# Fitting a minibinder to a DUF1987 domain

The starting design is a 91-residue helical minibinder set against a DUF1987 domain-containing protein from Ekhidna sp. Every structure here is computed, as is every judgment of whether a change strengthens, weakens or preserves binding.

Target sequence: MKKEPQFAFYCIEATEVTPRVYFNLTRGVFEIKGRSYPSNSLSFYKRILDHLTLLQDSGIKLDLSVRIILEYFNTSSSKCLHNLVRKLNEFIEKGHRVQINWYYPYEDEDMKELVEDMNGLFGNKMKVIRAMTH

Starting design: SIEELMPKMERYFGELSDALKGASPEAQRLFKYFLDRTYLYADEADRENAKKVLDLAKRALAALKKYGLPEKNIRQLEEIIAVVEEAIANS

Structure prediction before any mutation:
């Protein structure tokens, strides 16, 4: 049985205030890249979280490389990203193969500390990586 | 109770963020630093994280007084501190 098309792939194009989101189940890639300061963070991230819930309910065993590459995020996005990381850790706890790599901007010590604190809450299962200056 | 703390924090911290819009970029970064971490630990509520919320809130209060916040926002943060202190004492 081939994978269901509606679960296998989606891409959300970046805007001035929201990141690009790329998900490909066949390739095992989930990437969030850009800047995140929408006026309604809950609405934007609900699409992503709902998709993960569908995957959770599908019974599909994931082998997923997650890349989070954010230059900036506001507080409402931070709360949504916290929920996203929690849900990804739930997959890990249930036996899925999920690797989470968070790339923080070079010299952004505030983001580094926040992401490390978040990581500590869930057992330090993600890699916190300094992004190269571009 | 601790369960009711989160909606109150969201409202009070939202009002505080509005009050800080005219403050220096340094004050706004400092407030965001404390706010993001306070929400992080409050959302994972347990006794140890409540102590972290308390520490962050007290440090934020002390730092933000230097930037001349409206008295209303100071009292709101003091109320959050008192609620968290009571919750820790009763746990």
């Amino acid at each position: 049985m081939k994978k269901e098309p509606q679960f296998a792939f989606y891409c959300i194009e970046a805007t001035e205030v929201t990141p690009r989101v790329y998900f490909n189940l066949t390739r095992g890639v989930f990437e969030i890249k850009g800047r995140s300061y929408p006026s309604n963070s809950l609405s934007f991230y609900k699409r992503i979280l709902d998709h993960l819930t569908l995957l959770q309910d599908s019974g599909i065993k994931l082998d997923l490389s997650v890349r989070i590459i954010l230059e900036y995020f506001n507080t409402s996005s931070s709360k949504c990203l916290h929920n996203l990381v929690r849900k990804l850790n739930e997959f890990i706890e249930k036996g899925h193969r999920v690797q989470i790599n968070w790339y923080y901007p070079y010299e952004d010590e505030d983001m580094k500390e926040l992401v490390e604190d978040m990581n500590g809450l869930f057992g330090n299962k993600m890699k916190v990586i300094r992004a190269m200056t571009h | 109770s601790i369960e009711e703390l989160m909606p109150k924090m969201e409202r009070y911290f939202g009002e505080l963020s509005d009050a800080l819009k005219g403050a220096s970029p340094e004050a706004q970064r400092l407030f965001k630093y404390f706010l993001d971490r306070t929400y992080l630990y409050a959302d994972e509520a347990d006794r140890e994280n409540a102590k972290k919320v308390l520490d962050l809130a007290k440090r934020a209060l002390a730092a933000l007084k230097k930037y001349g916040l409206p008295e209303k926002n100071i009292r709101q943060l003091e109320e959050i501190i008192a609620v968290v202190e009571e919750a820790i004492a009763n746990s």

The binder lays its second helix across a largely helical face of the target. At one end, binder K32 meets the target's Y72–N74 loop, while binder L35, D36 and Y39 gather around target T75. Binder Y33, R37 and Y41 follow an acidic edge formed by target D110, E113 and D117. Farther along, binder L40 and E44 rest against target H82 and L121, and binder D43 and E44 pair with target R86. From the first helix, binder E10 forms a salt bridge with target K79.

All mutations are in the binder, and each variant is built on the best design so far and compared with it.

## 1. L35V/L40W

For L35V/L40W, the prediction is much weaker binding. In helix 2, L35 lies against target T75, and L40 nestles among target H82, D117, M118 and L121. The variant has no reliable placement on the target. Tryptophan may crowd its site or valine may fall short, but the effects cannot be separated.

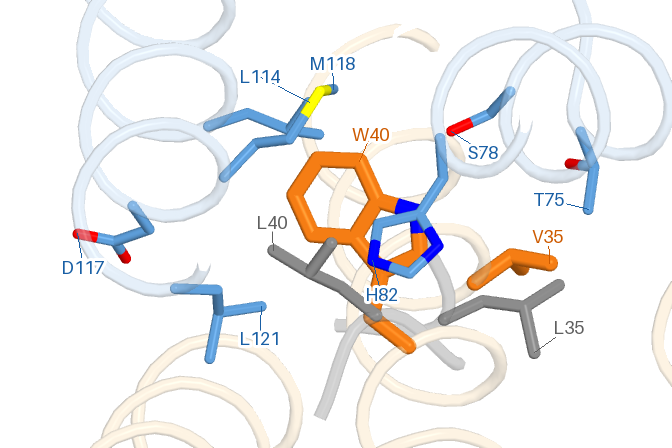
L35V/L40W near target T75, H82, M118 and L121, with old side chains gray, new ones orange and target residues blue. Only one of the repeated predictions is pictured each time, with dashes for its possible hydrogen bonds; some don't hold up in repeat predictions, and the text doesn't count them.

## 2. L35G

Between the best design so far and the L35G variant, the former is by far the better predicted binder. Glycine removes the side chain that touches target T75, and the model finds no convincing complex. Lost packing and a more flexible helix 2 are both plausible causes.

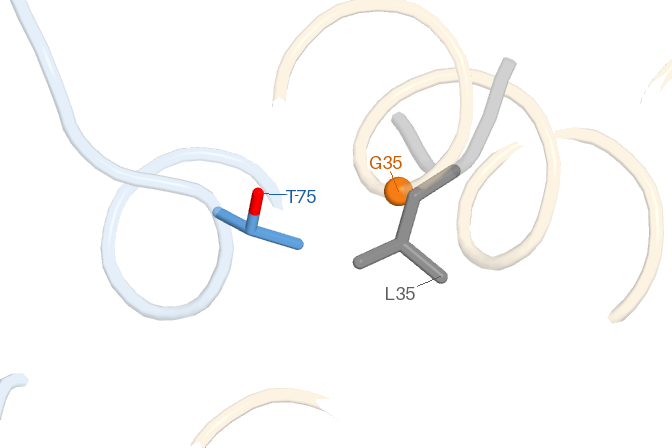
L35G beside target T75.

## 3. A23G

A23G merits attention because it improves predicted binding, and it is carried forward. This loop position makes no lasting target contact as either alanine or glycine, although binder Y33 gains packing against target E113. Glycine may let the loop seat helix 2 more comfortably, but the contacts offer no direct explanation.

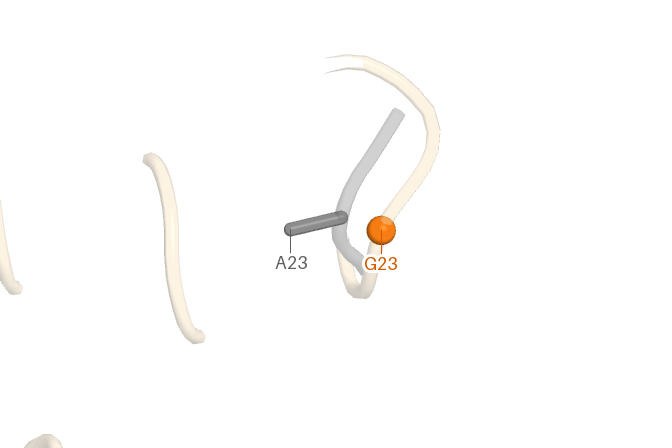
A23G, with no target residue near enough to be drawn.

## 4. Y33L/L35V/E44G

The computed verdict on Y33L/L35V/E44G is far worse binding. L33 still touches target D110 but loses the tyrosine's hydrogen bond and packing with target E113. V35 keeps its contact with target T75. G44 gives up the glutamate's hydrogen bond to target H82, salt bridge to R86 and packing on H82, L121 and F122.

Binder L5 and K8 gain contacts around target D117, while the bridge from binder E10 to target K79 disappears. E44G is the likeliest cause of the decline, though it is not tested alone.

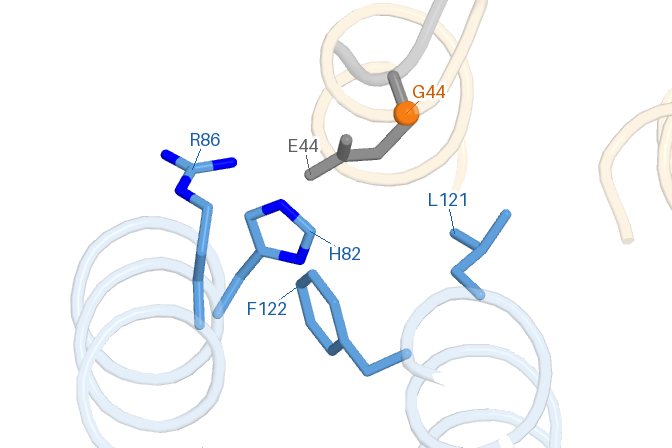
E44G among target H82, R86, L121 and F122.

## 5. K32L

Given the best design so far and the K32L variant, the model strongly prefers the existing design. K32 lies along target Y72 and N74 and hydrogen-bonds to the backbone of F73. Leucine is shorter and has no side-chain donor, which may explain why the variant lacks a dependable pose.

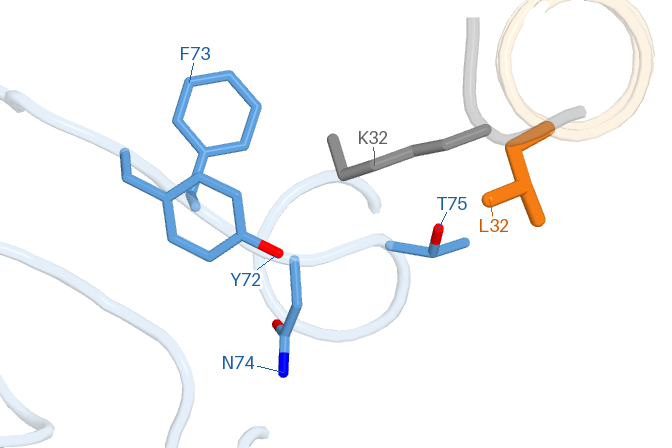
K32L beside target Y72, F73, N74 and T75.

## 6. K32H/R37M/E44Q

K32H/R37M/E44Q is instructive in that it sharply impairs predicted binding. It shortens the side chain reaching target F73, removes the positive charge paired with target E113 and D117, and neutralizes the partner of target R86. No credible complex emerges, and any of these changes could be responsible.

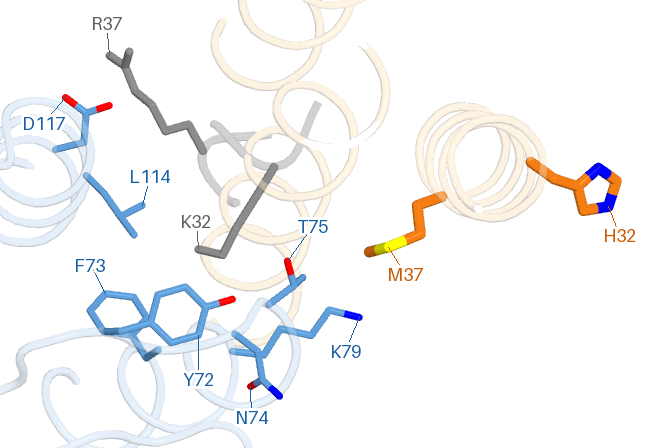
K32H and R37M, laid onto the earlier design's pose, near target Y72, F73, L114 and D117.

## 7. R29Y/R37K

For R29Y/R37K, the prediction is better binding, and both mutations are carried forward. In helix 2, Y29 trades the arginine's salt bridge with target D110 for packing on that residue and a hydrogen bond to target D108. K37 preserves the salt bridges to target E113 and D117, packing against E113 instead of L114.

Binder I2 and L5 also settle onto target L121, while binder E10 loses target K79 and binder Y33 loses target E113. Closer packing by helix 1 may contribute, but neither mutation can be credited alone.

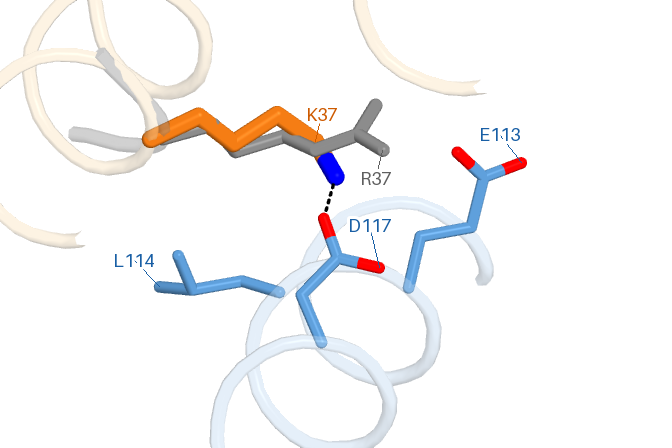
R37K beside target E113, L114 and D117.

## 8. I2L/K32H/Y41K

Set beside the I2L/K32H/Y41K variant, the best design so far is much the stronger predicted binder. The mutations alter I2 against target L121, K32 at the target loop, and Y41, which hydrogen-bonds to and packs on target D117. The placement becomes uncertain. Replacing K32 is again a suspect, though not the only one.

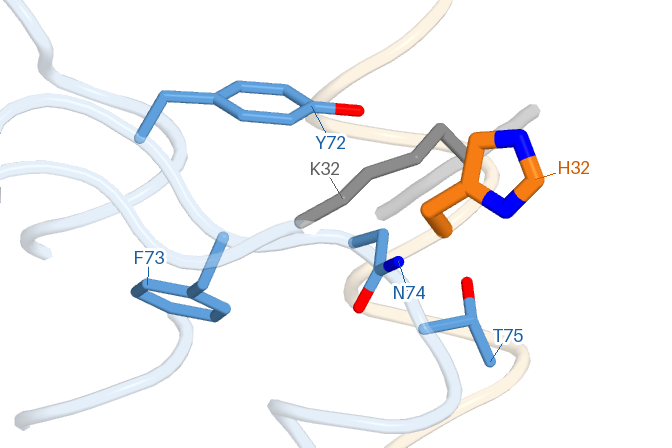
K32H, laid onto the earlier design's pose, beside target Y72, F73, N74 and T75.

## 9. D36Q/K37M

D36Q/K37M deserves a look, since it greatly weakens predicted binding. D36 hydrogen-bonds to target T75 and S78 and touches L114, an arrangement the longer glutamine may not fit. Methionine cannot form K37's salt bridges to target E113 and D117. With no secure pose, the two effects remain entangled.

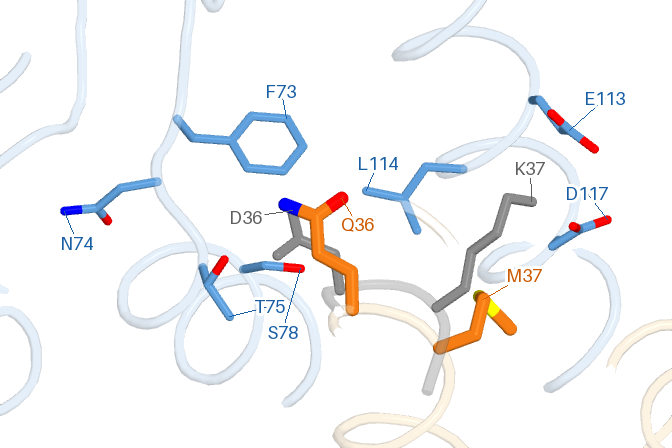
D36Q/K37M near target T75, S78, E113, L114 and D117.

## 10. Y33R

The computed call on Y33R is far worse binding. In the best design so far, the tyrosine ring packs against target D110, M111 and L114. Arginine might seem suited to the nearby acids, yet it yields no trustworthy complex. This partly nonpolar patch probably values the ring's shape above a complementary charge.

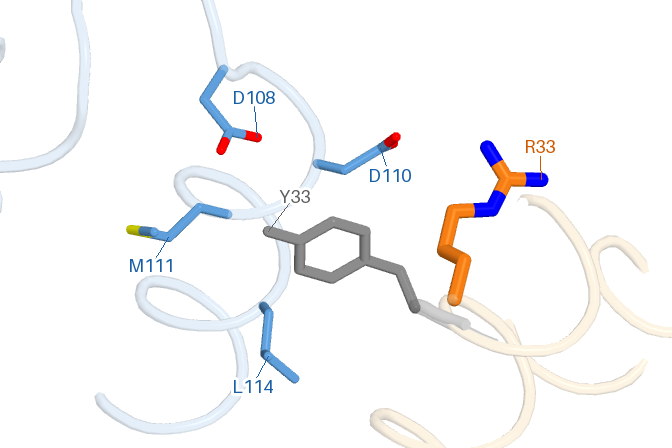
Y33R among target D108, D110, M111 and L114.

## 11. L30G/D43Y

Of the best design so far and the L30G/D43Y variant, the first is predicted to bind much better. L30 only grazes target D110, while D43 rests on target H82. The variant does not dock convincingly. Glycine could destabilize helix 2, or tyrosine could be too bulky beside H82.

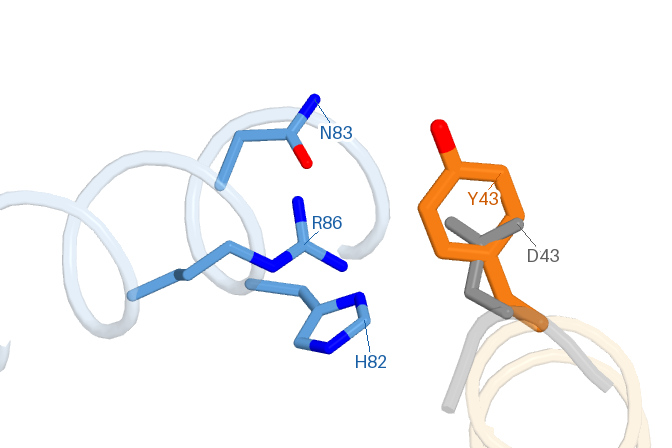
D43Y near target H82, N83 and R86.

## 12. K8F/Y33H

K8F/Y33H is of interest because it severely reduces predicted binding. Phenylalanine removes the salt bridge from helix 1 to target D117, and histidine offers a smaller, more polar ring to target M111 and L114. Either could account for the lack of a reliable pose.

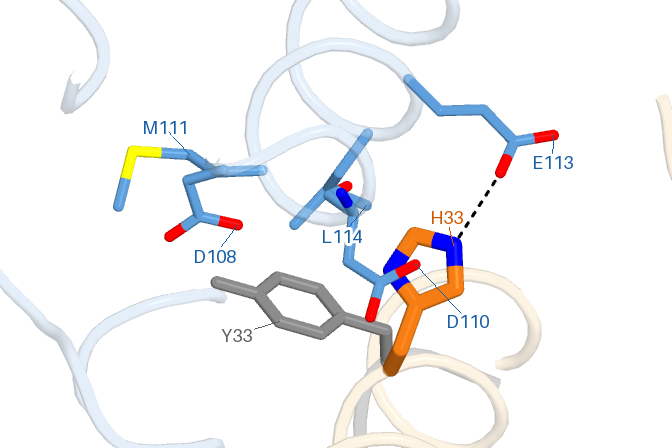
Y33H among target D108, D110, M111, E113 and L114.

## 13. S1L/D36H

For S1L/D36H, the expected result is much poorer binding. The terminal S1 merely brushes target L121, whereas D36 is hydrogen-bonded to target T75 and S78. The model cannot place the variant with confidence. A ring crowding the aspartate's site seems the likelier cause, although it is not isolated.

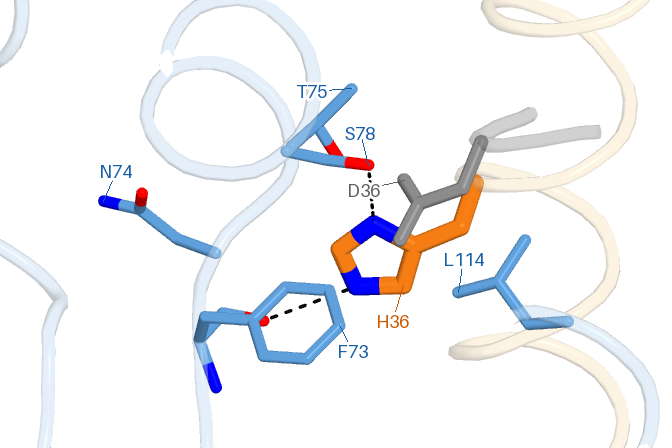
D36H near target N74, T75, S78 and L114.

## 14. Y29K/K32R/K37A

Comparing the best design so far with Y29K/K32R/K37A, the computation favors the former by a wide margin. The variant removes the tyrosine bonded to target D108, enlarges the side chain at target F73, and deletes the charge facing target E113 and D117. No firm pose results, so keeping a positive charge at binder position 32 is not enough in this combination.

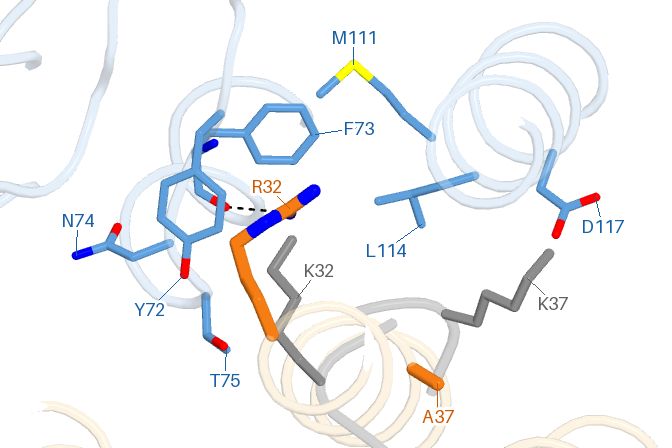
K32R and K37A near target Y72, F73, L114 and D117.

## 15. L5V/Y33R

L5V/Y33R is notable for greatly lowering predicted binding. Valine shortens the helix 1 side chain lying on target D117 and L121, and arginine again replaces the ring against target M111 and L114. The complex is left unresolved. Y33R does this alone, so little can be learned about L5V.

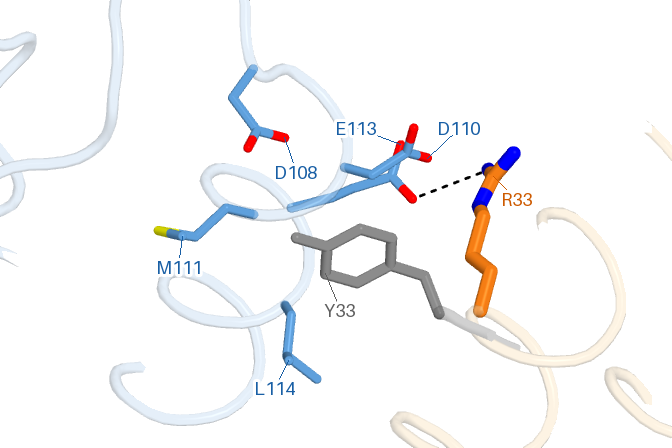
Y33R near target D108, D110, M111, E113 and L114.

## 16. K37Y

The computed verdict on K37Y is far weaker binding. Tyrosine gives up the salt bridges to target E113 and D117. It instead packs on target L114 and D117 and hydrogen-bonds to D117 and the backbone of E113 and L114.

Binder Y29, K32 and D43 gain hydrogen bonds, while binder I2 leaves target L121 and binder D36 leaves target S78. Losing a positive charge on the acidic edge may matter, but these contacts do not clearly explain so large a decline.

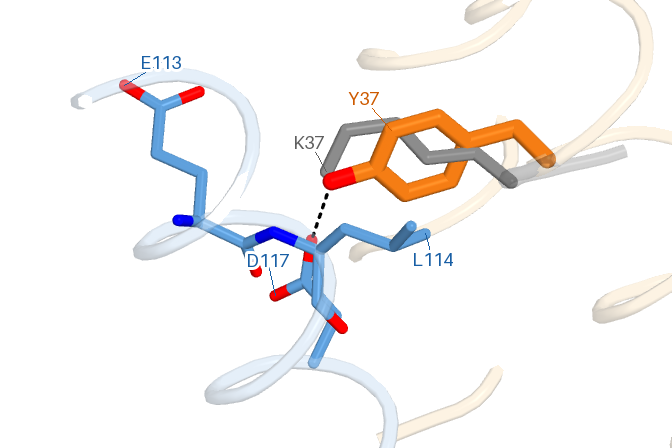
K37Y beside target E113, L114 and D117.

## 17. Y33K/K37R

Between the best design so far and Y33K/K37R, the existing design is predicted to bind far better. The variant has no convincing pose. Arginine at binder position 37 bridged target E113 and D117 in an earlier design, so suspicion falls on Y33K, which removes the ring from target D110, M111 and L114.

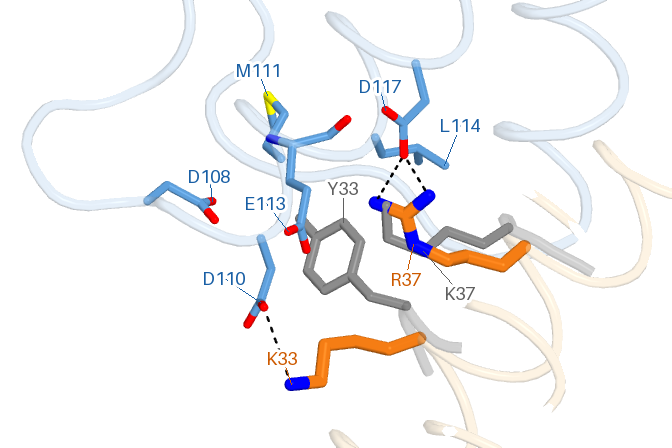
Y33K/K37R near target D110, M111, E113, L114 and D117.

## 18. Y29R/K37Y/V83Y

Y29R/K37Y/V83Y is worth examining because it improves predicted binding, and all three mutations are kept. R29 exchanges the tyrosine's hydrogen bond to target D108 for a restored salt bridge with D110. Y37 makes the same contacts as in variant 16. In helix 4, where valine had no lasting target contact, binder Y83 packs on and hydrogen-bonds to target K79.

Binder K8 gains a salt bridge to target E113, and binder K32 and Y33 add hydrogen bonds involving the backbone. Binder D36 releases target S78, and binder K32 releases target N74. Since K37Y alone fares much worse, the gain depends on Y29R, V83Y or both. The restored charge and the added anchor are each plausible reasons.

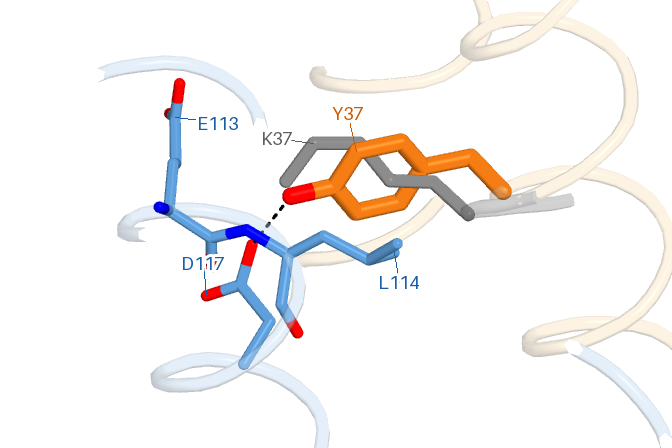
K37Y near target E113, L114 and D117.

## The resulting design

Variant 18 is the best overall. It differs from the start by A23G/R37Y/V83Y, has a confidently modelled interface and is predicted to bind far better.

Final design: SIEELMPKMERYFGELSDALKGGSPEAQRLFKYFLDYTYLYADEADRENAKKVLDLAKRALAALKKYGLPEKNIRQLEEIIAYVEEAIANS

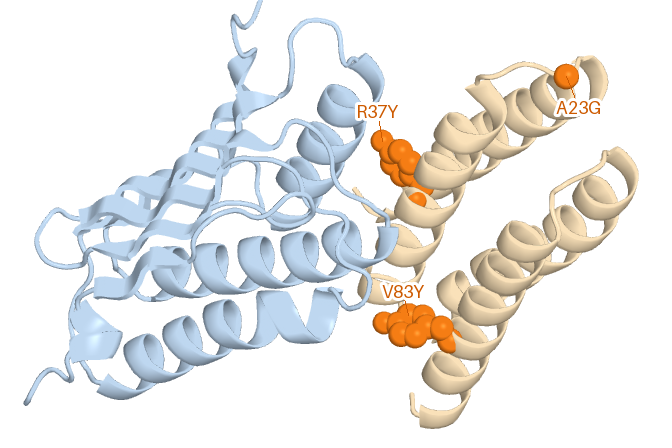
The final complex, with the target pale blue, the binder pale orange and side chains that differ from the start as orange spheres.

## What the target wants

The predictions favor an interface carried by helix 2. Single mutations most clearly support lysine at binder position 32 for the target's F73 backbone, a nonpolar side chain at 35 against target T75, and tyrosine at 33 over target D110, M111 and L114. Combined mutations suggest, less firmly, keeping the compact binder D36 at target T75, binder L40 against target H82 and L121, and binder E44 for target H82 and R86.

In the final model, the target's acidic edge is met by binder K8, R11 and R29, while binder I2 and L5 cover target L121. Tyrosine at binder position 37 is favored only alongside R29 and Y83, the latter reaching target K79. Glycine is favored in the loop at binder position 23.

The predictions argue against glycine within helix 2, replacing K32, and trading the Y33 ring for a positive charge, even with the target's acids close by.